Biochemist: The target is a Dabb family protein from Bacteroidota, with this sequence: MSIDLSKDGSSFVHHVFFYLKNPDNASAAEQLIDGLKKLTQVPTIQYYHIGLPAPTDRDVILGDYSISWLCLFKNLEEEEIYQSHPIHLKFIEECAHLWEKVEVFDSI

The starting binder is a nanobody: EVQLVESGGGLVQPGRSLTLSCAASGFSVSTYVMGWYRQAPGKQRELVAAIYSGVINYADSVKGRFTISRDNAKNSIYLQMNSLRPEDTALYYCAAFDPRRLEIYWGQGTQVTVSS

In silico complex, binder last:
């Protein structure tokens, strides 16, 4: 499904890049991906993508993250609902030990 | 250093009320997702209530009976627990989630016991 982000002029993009403590450990990556799959059930998420670094190699590409989590929300209020939603807080409780850092990019 | 200190727990009779407090330091309660969790003996810890910006969430089991609130000037959150039931008996924890770093911090907990 594709979403026309320009159509209502109020779309909110929340994009998280996870850097795992053990990026070469397939079990750690699998655990995080499984957690993200559960996280997709938060009802304010309009669209999501769970991704890995693409096989692209240009100087401007930042490809040293482990897993990419992209969400589309209608607006800031719905992203704030996501942040405090019980499903999201359960994801944090279960999975936060897996990563050493995140980088978060929010845009409108 | 992030610190969370709960207070206000105790033994109360069913149907009565109790207010829990959580004093935070090392960050502003206005910028984190603040919440109350509880853990009964032999059970998993569960979310009771959370507040973030203008959004509040409650567990279904406490809706209409419990109210979370935030006082930015005192850097504290509260849980007003009305119409307490024996099944509300648990160790209650204050928690703070930093949404910019995806890190969560826990208090030591305060015991609430609801018994005849």
């Amino acid at each position: 499904m594709s979403i026309d982000l320009s159509k209502d002029g109020s779309s909110f993009v929340h994009h998280v890049f996870f850097y795992l403590k053990n990026p070469d450990n397939a079990s750690a990556a699998e655990q995080l991906i499984d957690g993200l799959k559960k996280l997709t059930q938060v009802p304010t998420i309009q669209y999501y993508h769970i991704g890995l670094p693409a096989p692209t190699d240009r100087d401007v590409i930042l490809g040293d993250y482990s897993i990419s989590w992209l969400c589309l929300f209608k607006n800031l209020e719905e992203e704030e609902i996501y942040q405090s939603h019980p499903i999201h807080l359960k994801f944090i409780e279960e999975c936060a030990h897996l990563w050493e850092k995140v980088e978060v990019f929010d845009s409108i | 250093e992030v610190q969370l200190v709960e207070s206000g727990g105790g033994l109360v009779q069913p149907g009565r009320s109790l207010t829990l407090s959580c004093a935070a330091s090392g960050f502003s309660v206005s910028t984190y997702v603040m919440g109350w969790y509880r853990q009964a003996p032999g059970k998993q810890r569960e979310l009771v209530a959370a507040i973030y910006s203008g959004v509040i969430n409650y567990a279904d089991s406490v809706k209409g009976r419990f109210t979370i609130s935030r006082d930015n000037a005192k850097n504290s959150i509260y849980l007003q627990m009305n119409s307490l039931r024996p099944e509300d008996t648990a160790l209650y924890y204050c928690a703070a989630f930093d949404p910019r770093r995806l890190e969560i911090y826990w208090g030591q907990g305060t015991q609430v016991t609801v018994s005849s």

Where does it sit?

Structural biologist: On a mostly helical surface running from target E77 to A96, with target F18, W99 and V102 alongside. Numbering is sequential along each chain, not an antibody scheme. All structures and changes in binding here are computed, not measured.

The binder's CDR2 meets target E80, I81, Q83, S84 and P86, while CDR3 covers a largely nonpolar patch around target L89 and I92. In the binder's framework, R45 forms a salt bridge with target E93, W106 rests against that same glutamate, and L47 lies on target P86 and L89.

Biochemist: Does the N57M+F97W variant enhance binding to the target?

Structural biologist: No, it is predicted to reduce binding greatly. Binder N57, in CDR2, hydrogen-bonds to the backbone and side chain of target S84 and touches P86. Binder F97, in CDR3, lies against target H88, L89 and I92. The variant cannot be placed reliably. Methionine may sacrifice the hydrogen bonds and tryptophan may be too bulky, but their effects cannot be separated.

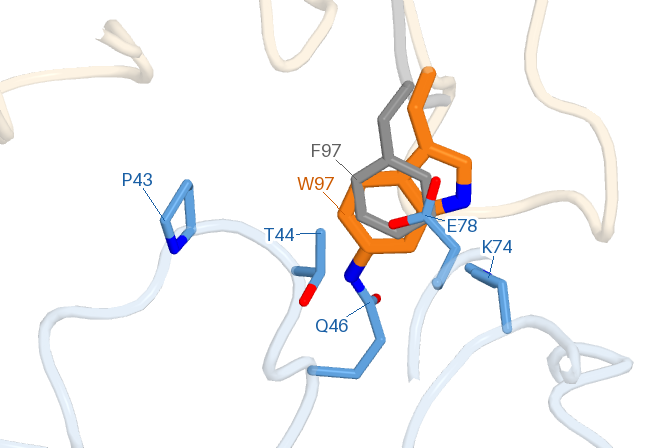
F97W, with the old binder laid onto the new pose near target P43, T44, Q46, K74 and E78; the old side chain is gray, the new one orange and target residues blue. Each close-up shows one of several predicted models, with close polar atoms joined by dashes; only those that persist from model to model count as bonds in the text.

Biochemist: Is V33N a gain-of-affinity substitution?

Structural biologist: No, predicted affinity falls sharply. Binder V33, in CDR1, nestles against target Q83, S84 and L89, and with asparagine no dependable pose emerges. A polar amide is probably costly to bury there.

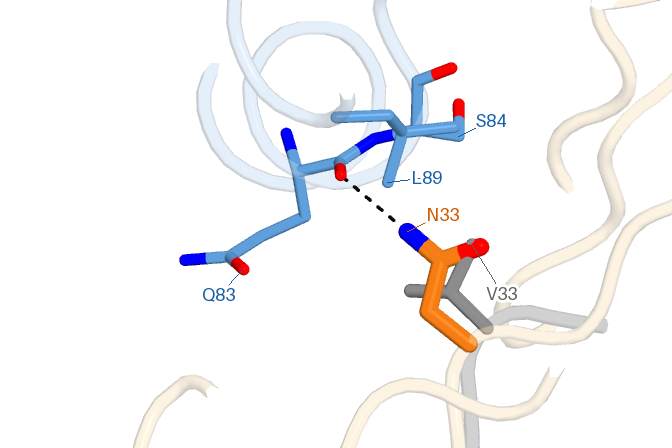
V33N with target Q83, S84 and L89.

Biochemist: True or false: L102I strengthens binding.

Structural biologist: False; predicted binding gets weaker. Binder L102, in CDR3, reaches a hydrophobic cluster of target F18, I92, W99 and V102. The variant's placement is uncertain, but isoleucine is similarly nonpolar, which suggests that side-chain shape matters here.

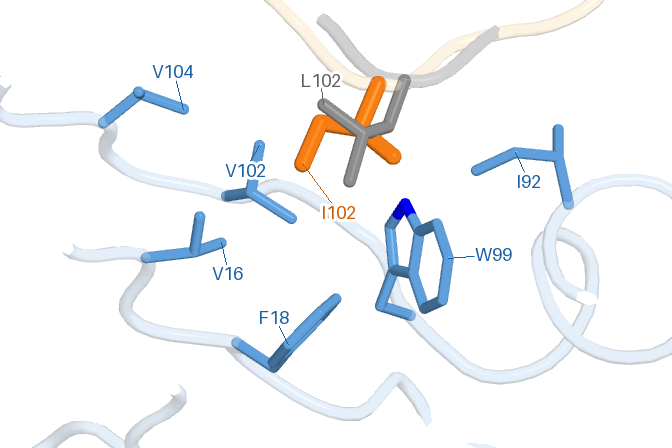
L102I with target V16, F18, I92, W99, V102 and V104.

Biochemist: Evaluate A50Y+Y52L+L102N: better binder, worse binder, or equivalent?

Structural biologist: A far worse binder, by prediction. In CDR2, binder A50 grazes target S84 and L89, and binder Y52 leans on target E80 and Q83. No trustworthy complex shows the new contacts. Crowding at 50, loss of the ring at 52 and a polar group at 102 could each contribute.

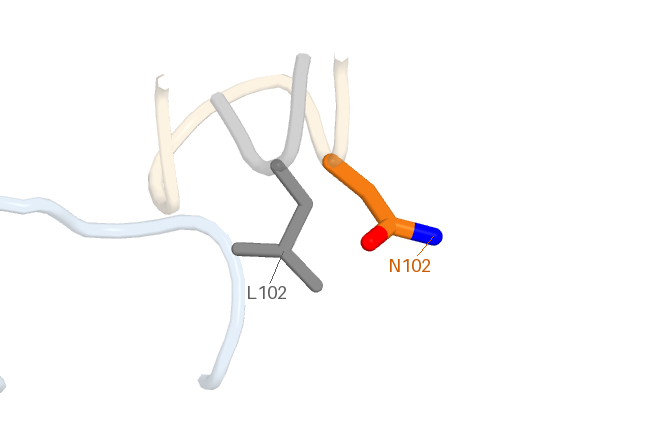
L102N, with the old binder laid onto the new pose and no target residue close enough to draw.

Biochemist: Is N57L predicted to strengthen or weaken binding?

Structural biologist: Predicted to weaken it greatly, leaving no reliable pose. Leucine is close to asparagine in size, but its side chain cannot hydrogen-bond to target S84, and it apparently offers too little in exchange.

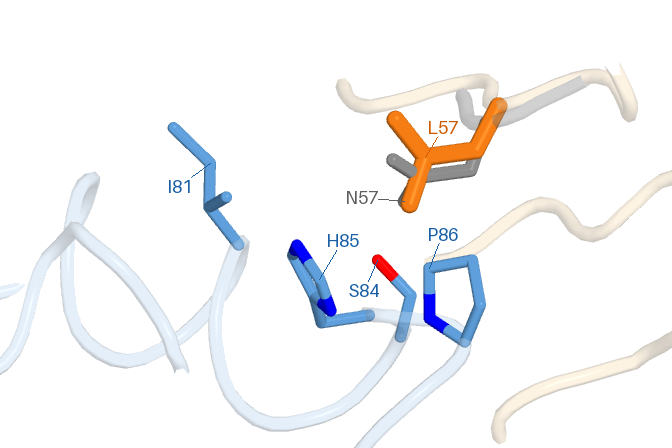
N57L with target I81, S84, H85 and P86.

Biochemist: Does N57D enhance binding?

Structural biologist: No, computed binding drops steeply, and the placement is again unresolved. Aspartate keeps asparagine's shape but loses its hydrogen-bond donor, which may undo the link to target S84. It also brings negative charge toward an already acidic surface.

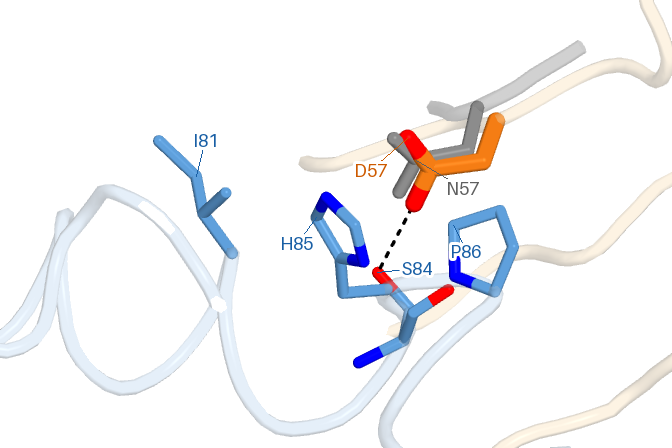
N57D with target I81, S84, H85 and P86.

Biochemist: Is S53H+F97Y+I104L a gain-of-affinity combination?

Structural biologist: Yes, predicted affinity improves, and this replaces the starting design as the baseline. In CDR2, binder H53 touches and hydrogen-bonds to target E80, as serine does. Binder Y97 keeps the ring contacts with target H88, L89 and I92. In CDR3, binder L104 reaches target E93 as well as the I92 that isoleucine touches. The fit may be closer, but no single substitution can take the credit.

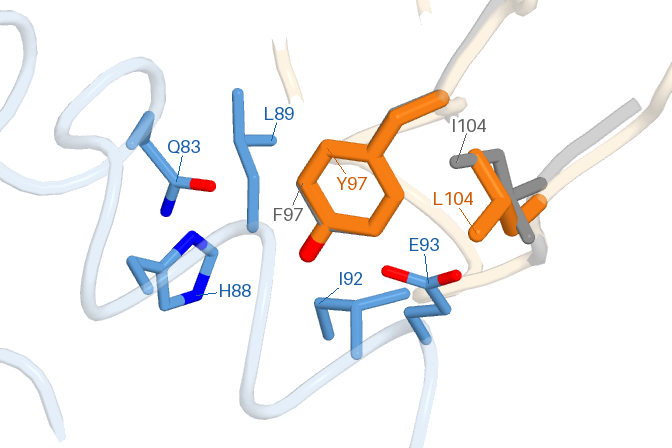
F97Y and I104L with target Q83, H88, L89, I92 and E93.

Biochemist: True or false: G54K+N57Y strengthens binding.

Structural biologist: True, modelled binding improves, and both join the baseline. Binder position 54, in CDR2, has no lasting target contact before or after. Binder Y57 gives up the hydrogen bond to the backbone of target S84 but stays against P86, and binder V55 gains contact with target E80. Aromatic rings pair well with proline, which may be what leucine lacks, and lysine may suit the acidic surroundings. Either could be responsible.

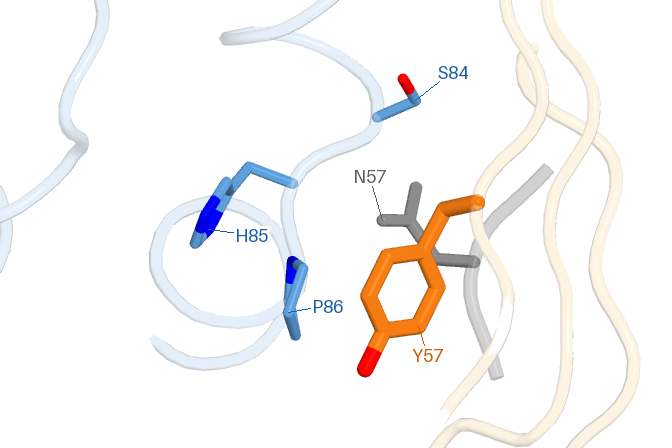
N57Y with target S84, H85 and P86.

Biochemist: Evaluate Y52R: better, worse, or equivalent?

Structural biologist: Predicted to be far worse. Binder Y52 lies across target E80 and Q83, and arginine yields no convincing arrangement. A positive charge near that glutamate seems a poor replacement for the ring's broad surface.

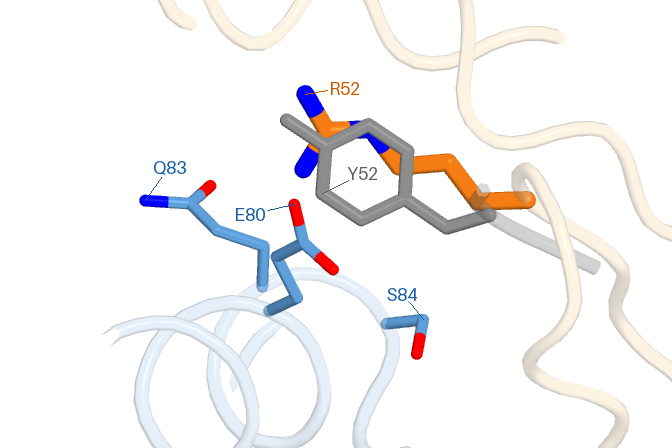
Y52R with target E80, Q83 and S84.

Biochemist: Is R100S predicted to strengthen or weaken binding?

Structural biologist: Predicted to strengthen it, so the baseline takes S100. Neither arginine nor serine at this CDR3 position touches the target consistently, so the contacts don't explain the gain.

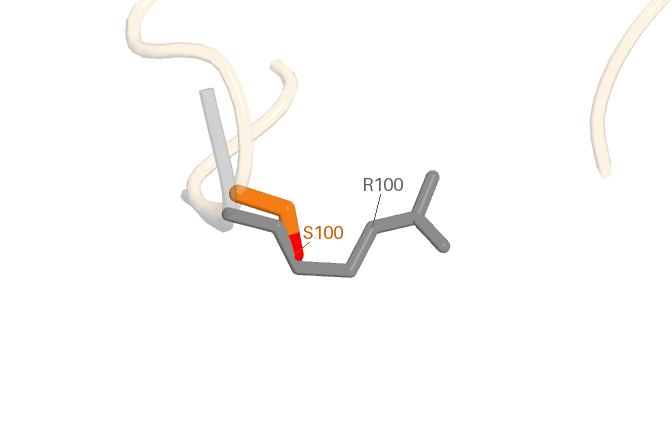
R100S, with no target residue close enough to draw.

Biochemist: Does V33S+A50N+V55Y enhance binding?

Structural biologist: No, it is expected to reduce binding. Binder Y55 keeps valine's contacts with target E80 and I81, reaches E77 and hydrogen-bonds to E80. But binder S33 only brushes target S84 and L89, whereas valine sits against Q83 and S84. Binder N50, like alanine, makes only glancing contact.

Elsewhere, binder K54 gains a salt bridge to target E77, binder Y97 hydrogen-bonds to target Q83, and binder Y52 shifts from target Q83 to S84. Binder L47 loses target L89, and binder H53 loses its hydrogen bond to target E80. The new polar links apparently fail to repay those losses.

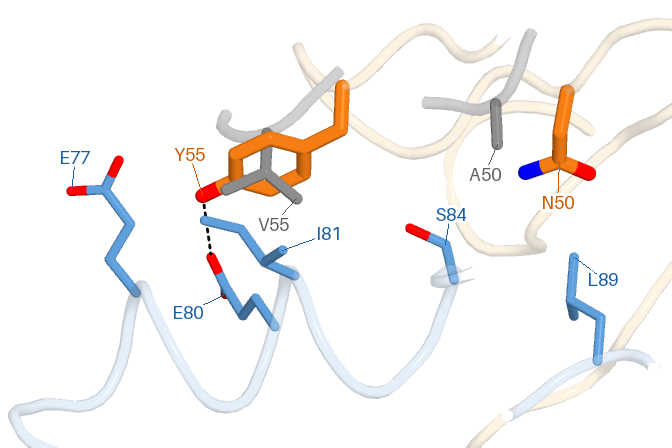
V55Y and A50N with target E77, E80, I81, S84 and L89.

Biochemist: Is H53K+Y57N a gain-of-affinity pair?

Structural biologist: No, it reduces predicted affinity. Binder K53 touches target E80 without histidine's hydrogen bond, and binder N57 trades contact with target P86 for hydrogen bonds to S84. Binder V33, L102 and L104 pick up target L89, F18 and I92, respectively. The histidine, the tyrosine or both seem worth more than those additions.

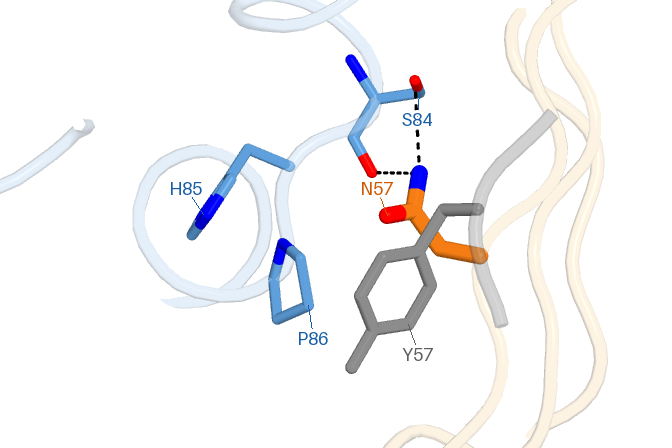
Y57N with target S84, H85 and P86.

Biochemist: True or false: Y32W+H53R+Y57N strengthens binding.

Structural biologist: False; computed binding gets weaker. Binder position 32, in CDR1, has no stable target contact with either ring. Binder R53 forms a salt bridge with target E80, while binder N57 again exchanges target P86 for S84, with the same gains elsewhere. Both this variant and the previous one remove H53 and Y57, so the cause remains ambiguous.

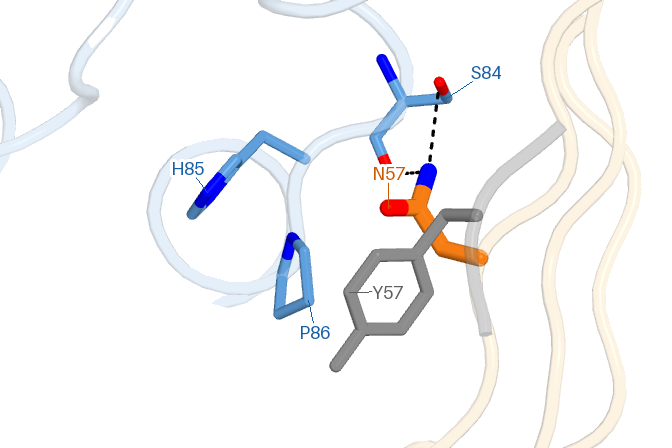
Y57N with target S84, H85 and P86.

Biochemist: Evaluate Y57K: better, worse, or equivalent?

Structural biologist: Far worse in the prediction, with no well-defined complex. Lysine offers neither tyrosine's flat face for target P86 nor asparagine's compact amide for target S84, which may explain the loss.

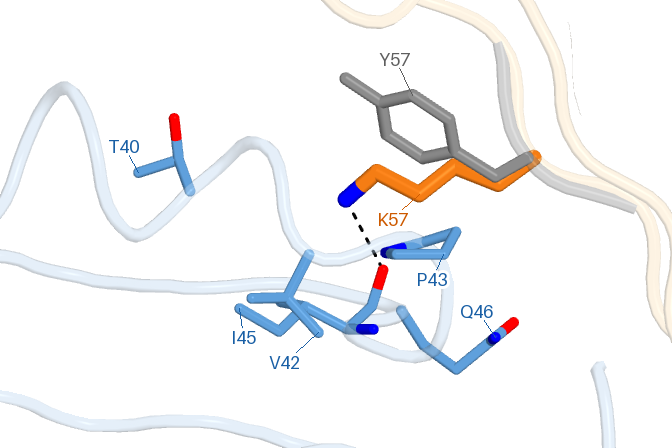
Y57K, with the old binder laid onto the new pose near target T40, V42, P43, I45 and Q46.

Biochemist: Is V55T+L104I predicted to strengthen or weaken binding?

Structural biologist: Predicted to weaken it. Binder T55 keeps target I81 but loses E80. Binder I104 touches target I92 and E93, whereas leucine in this baseline touches only E93, and binder V33 gains target L89. Replacing a valine methyl with a hydroxyl may hurt the packing, though the change at 104 could also matter.

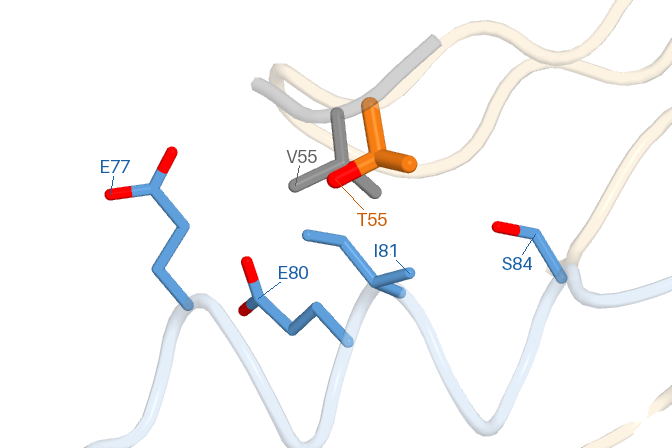
V55T with target E77, E80, I81 and S84.

Biochemist: Does A50L+H53V+Y97S enhance binding?

Structural biologist: No, modelled binding is greatly reduced. Binder L50 makes fuller contact than alanine, meeting target S84 and L89, but binder L47 loses target L89. Binder V53 touches target E80 with no hydrogen bond. Binder S97 loses target H88 and only skims L89 and I92. Removing that ring plausibly leaves a gap, although its share of the loss is unknown.

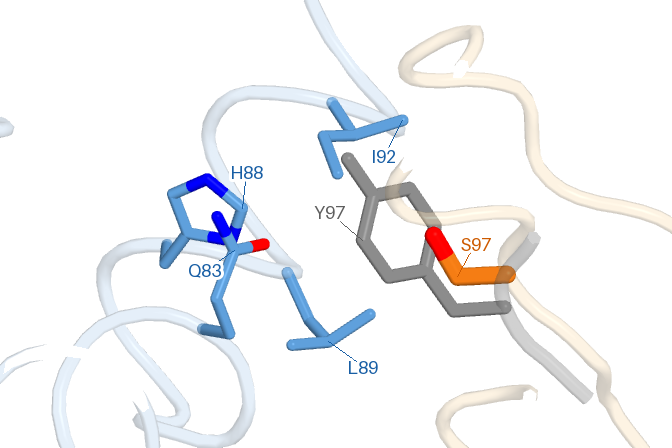
Y97S with target Q83, H88, L89 and I92.

Biochemist: Is H53S+Y57N+Y97F a gain-of-affinity combination?

Structural biologist: No, predicted affinity falls a long way with these starting residues restored. Binder S53 keeps the hydrogen bond to target E80 but loses histidine's packing. Binder N57 bonds to target S84 and touches P86, binder F97 keeps tyrosine's partners, and binder V33 and L104 gain target L89 and I92, respectively. The contacts hardly explain so large a drop, but it supports H53, Y57 and Y97 as a group.

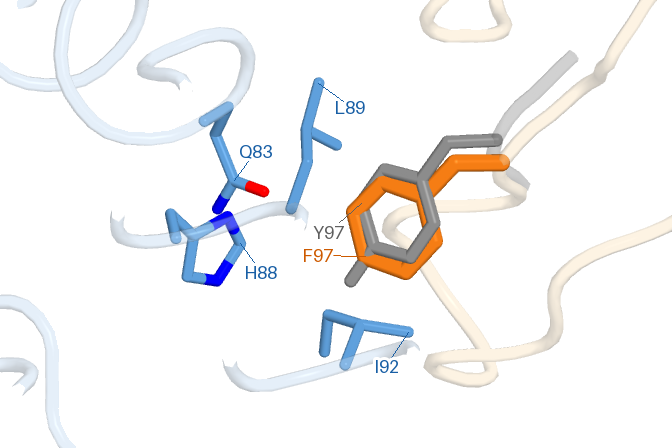
Y97F with target Q83, H88, L89 and I92.

Biochemist: Which design comes out best overall?

Structural biologist: The one carrying S53H+G54K+N57Y+F97Y+R100S+I104L. It is predicted to bind far better than the start, with a confidently modelled interface. Its sequence is: EVQLVESGGGLVQPGRSLTLSCAASGFSVSTYVMGWYRQAPGKQRELVAAIYHKVIYYADSVKGRFTISRDNAKNSIYLQMNSLRPEDTALYYCAAYDPSRLELYWGQGTQVTVSS

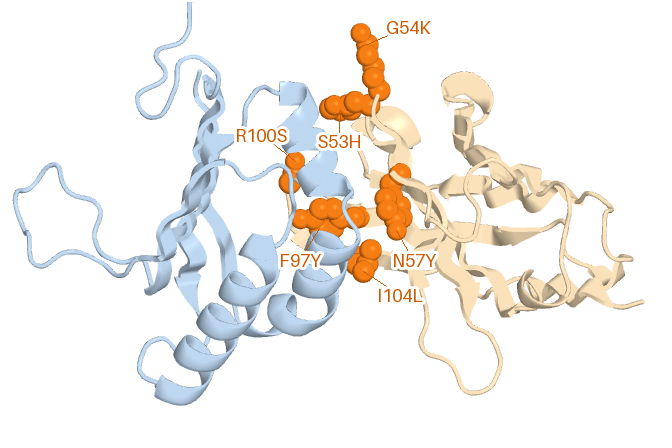
The whole final complex, with the target pale blue, the binder pale orange and side chains that differ from the start as orange spheres.

Biochemist: What does this target want from a binder?

Structural biologist: The predictions favor rings against its helical surface: binder Y52 on target E80 and Q83, binder H53 hydrogen-bonded to target E80, binder Y57 on target P86, and binder Y97 on target H88, L89 and I92. The gains with those last three come only from combined substitutions.

Around the rings, they favor aliphatic side chains: binder V33 on target Q83 and S84, binder V55 on target E80 and I81, and binder L102 on target I92, W99 and V102. Binder L104 and the unvaried R45 meet target E93, while binder L47, also unvaried, covers target P86 and L89. Serine is preferred to arginine at binder position 100, for reasons the contacts leave open.

On the binder, the predictions argue against asparagine at 33, arginine at 52, isoleucine at 102, and leucine, aspartate or lysine at 57. They also caution against giving up ring or nonpolar packing for extra hydrogen bonds and salt bridges, since several variants gain such links and still lose predicted affinity.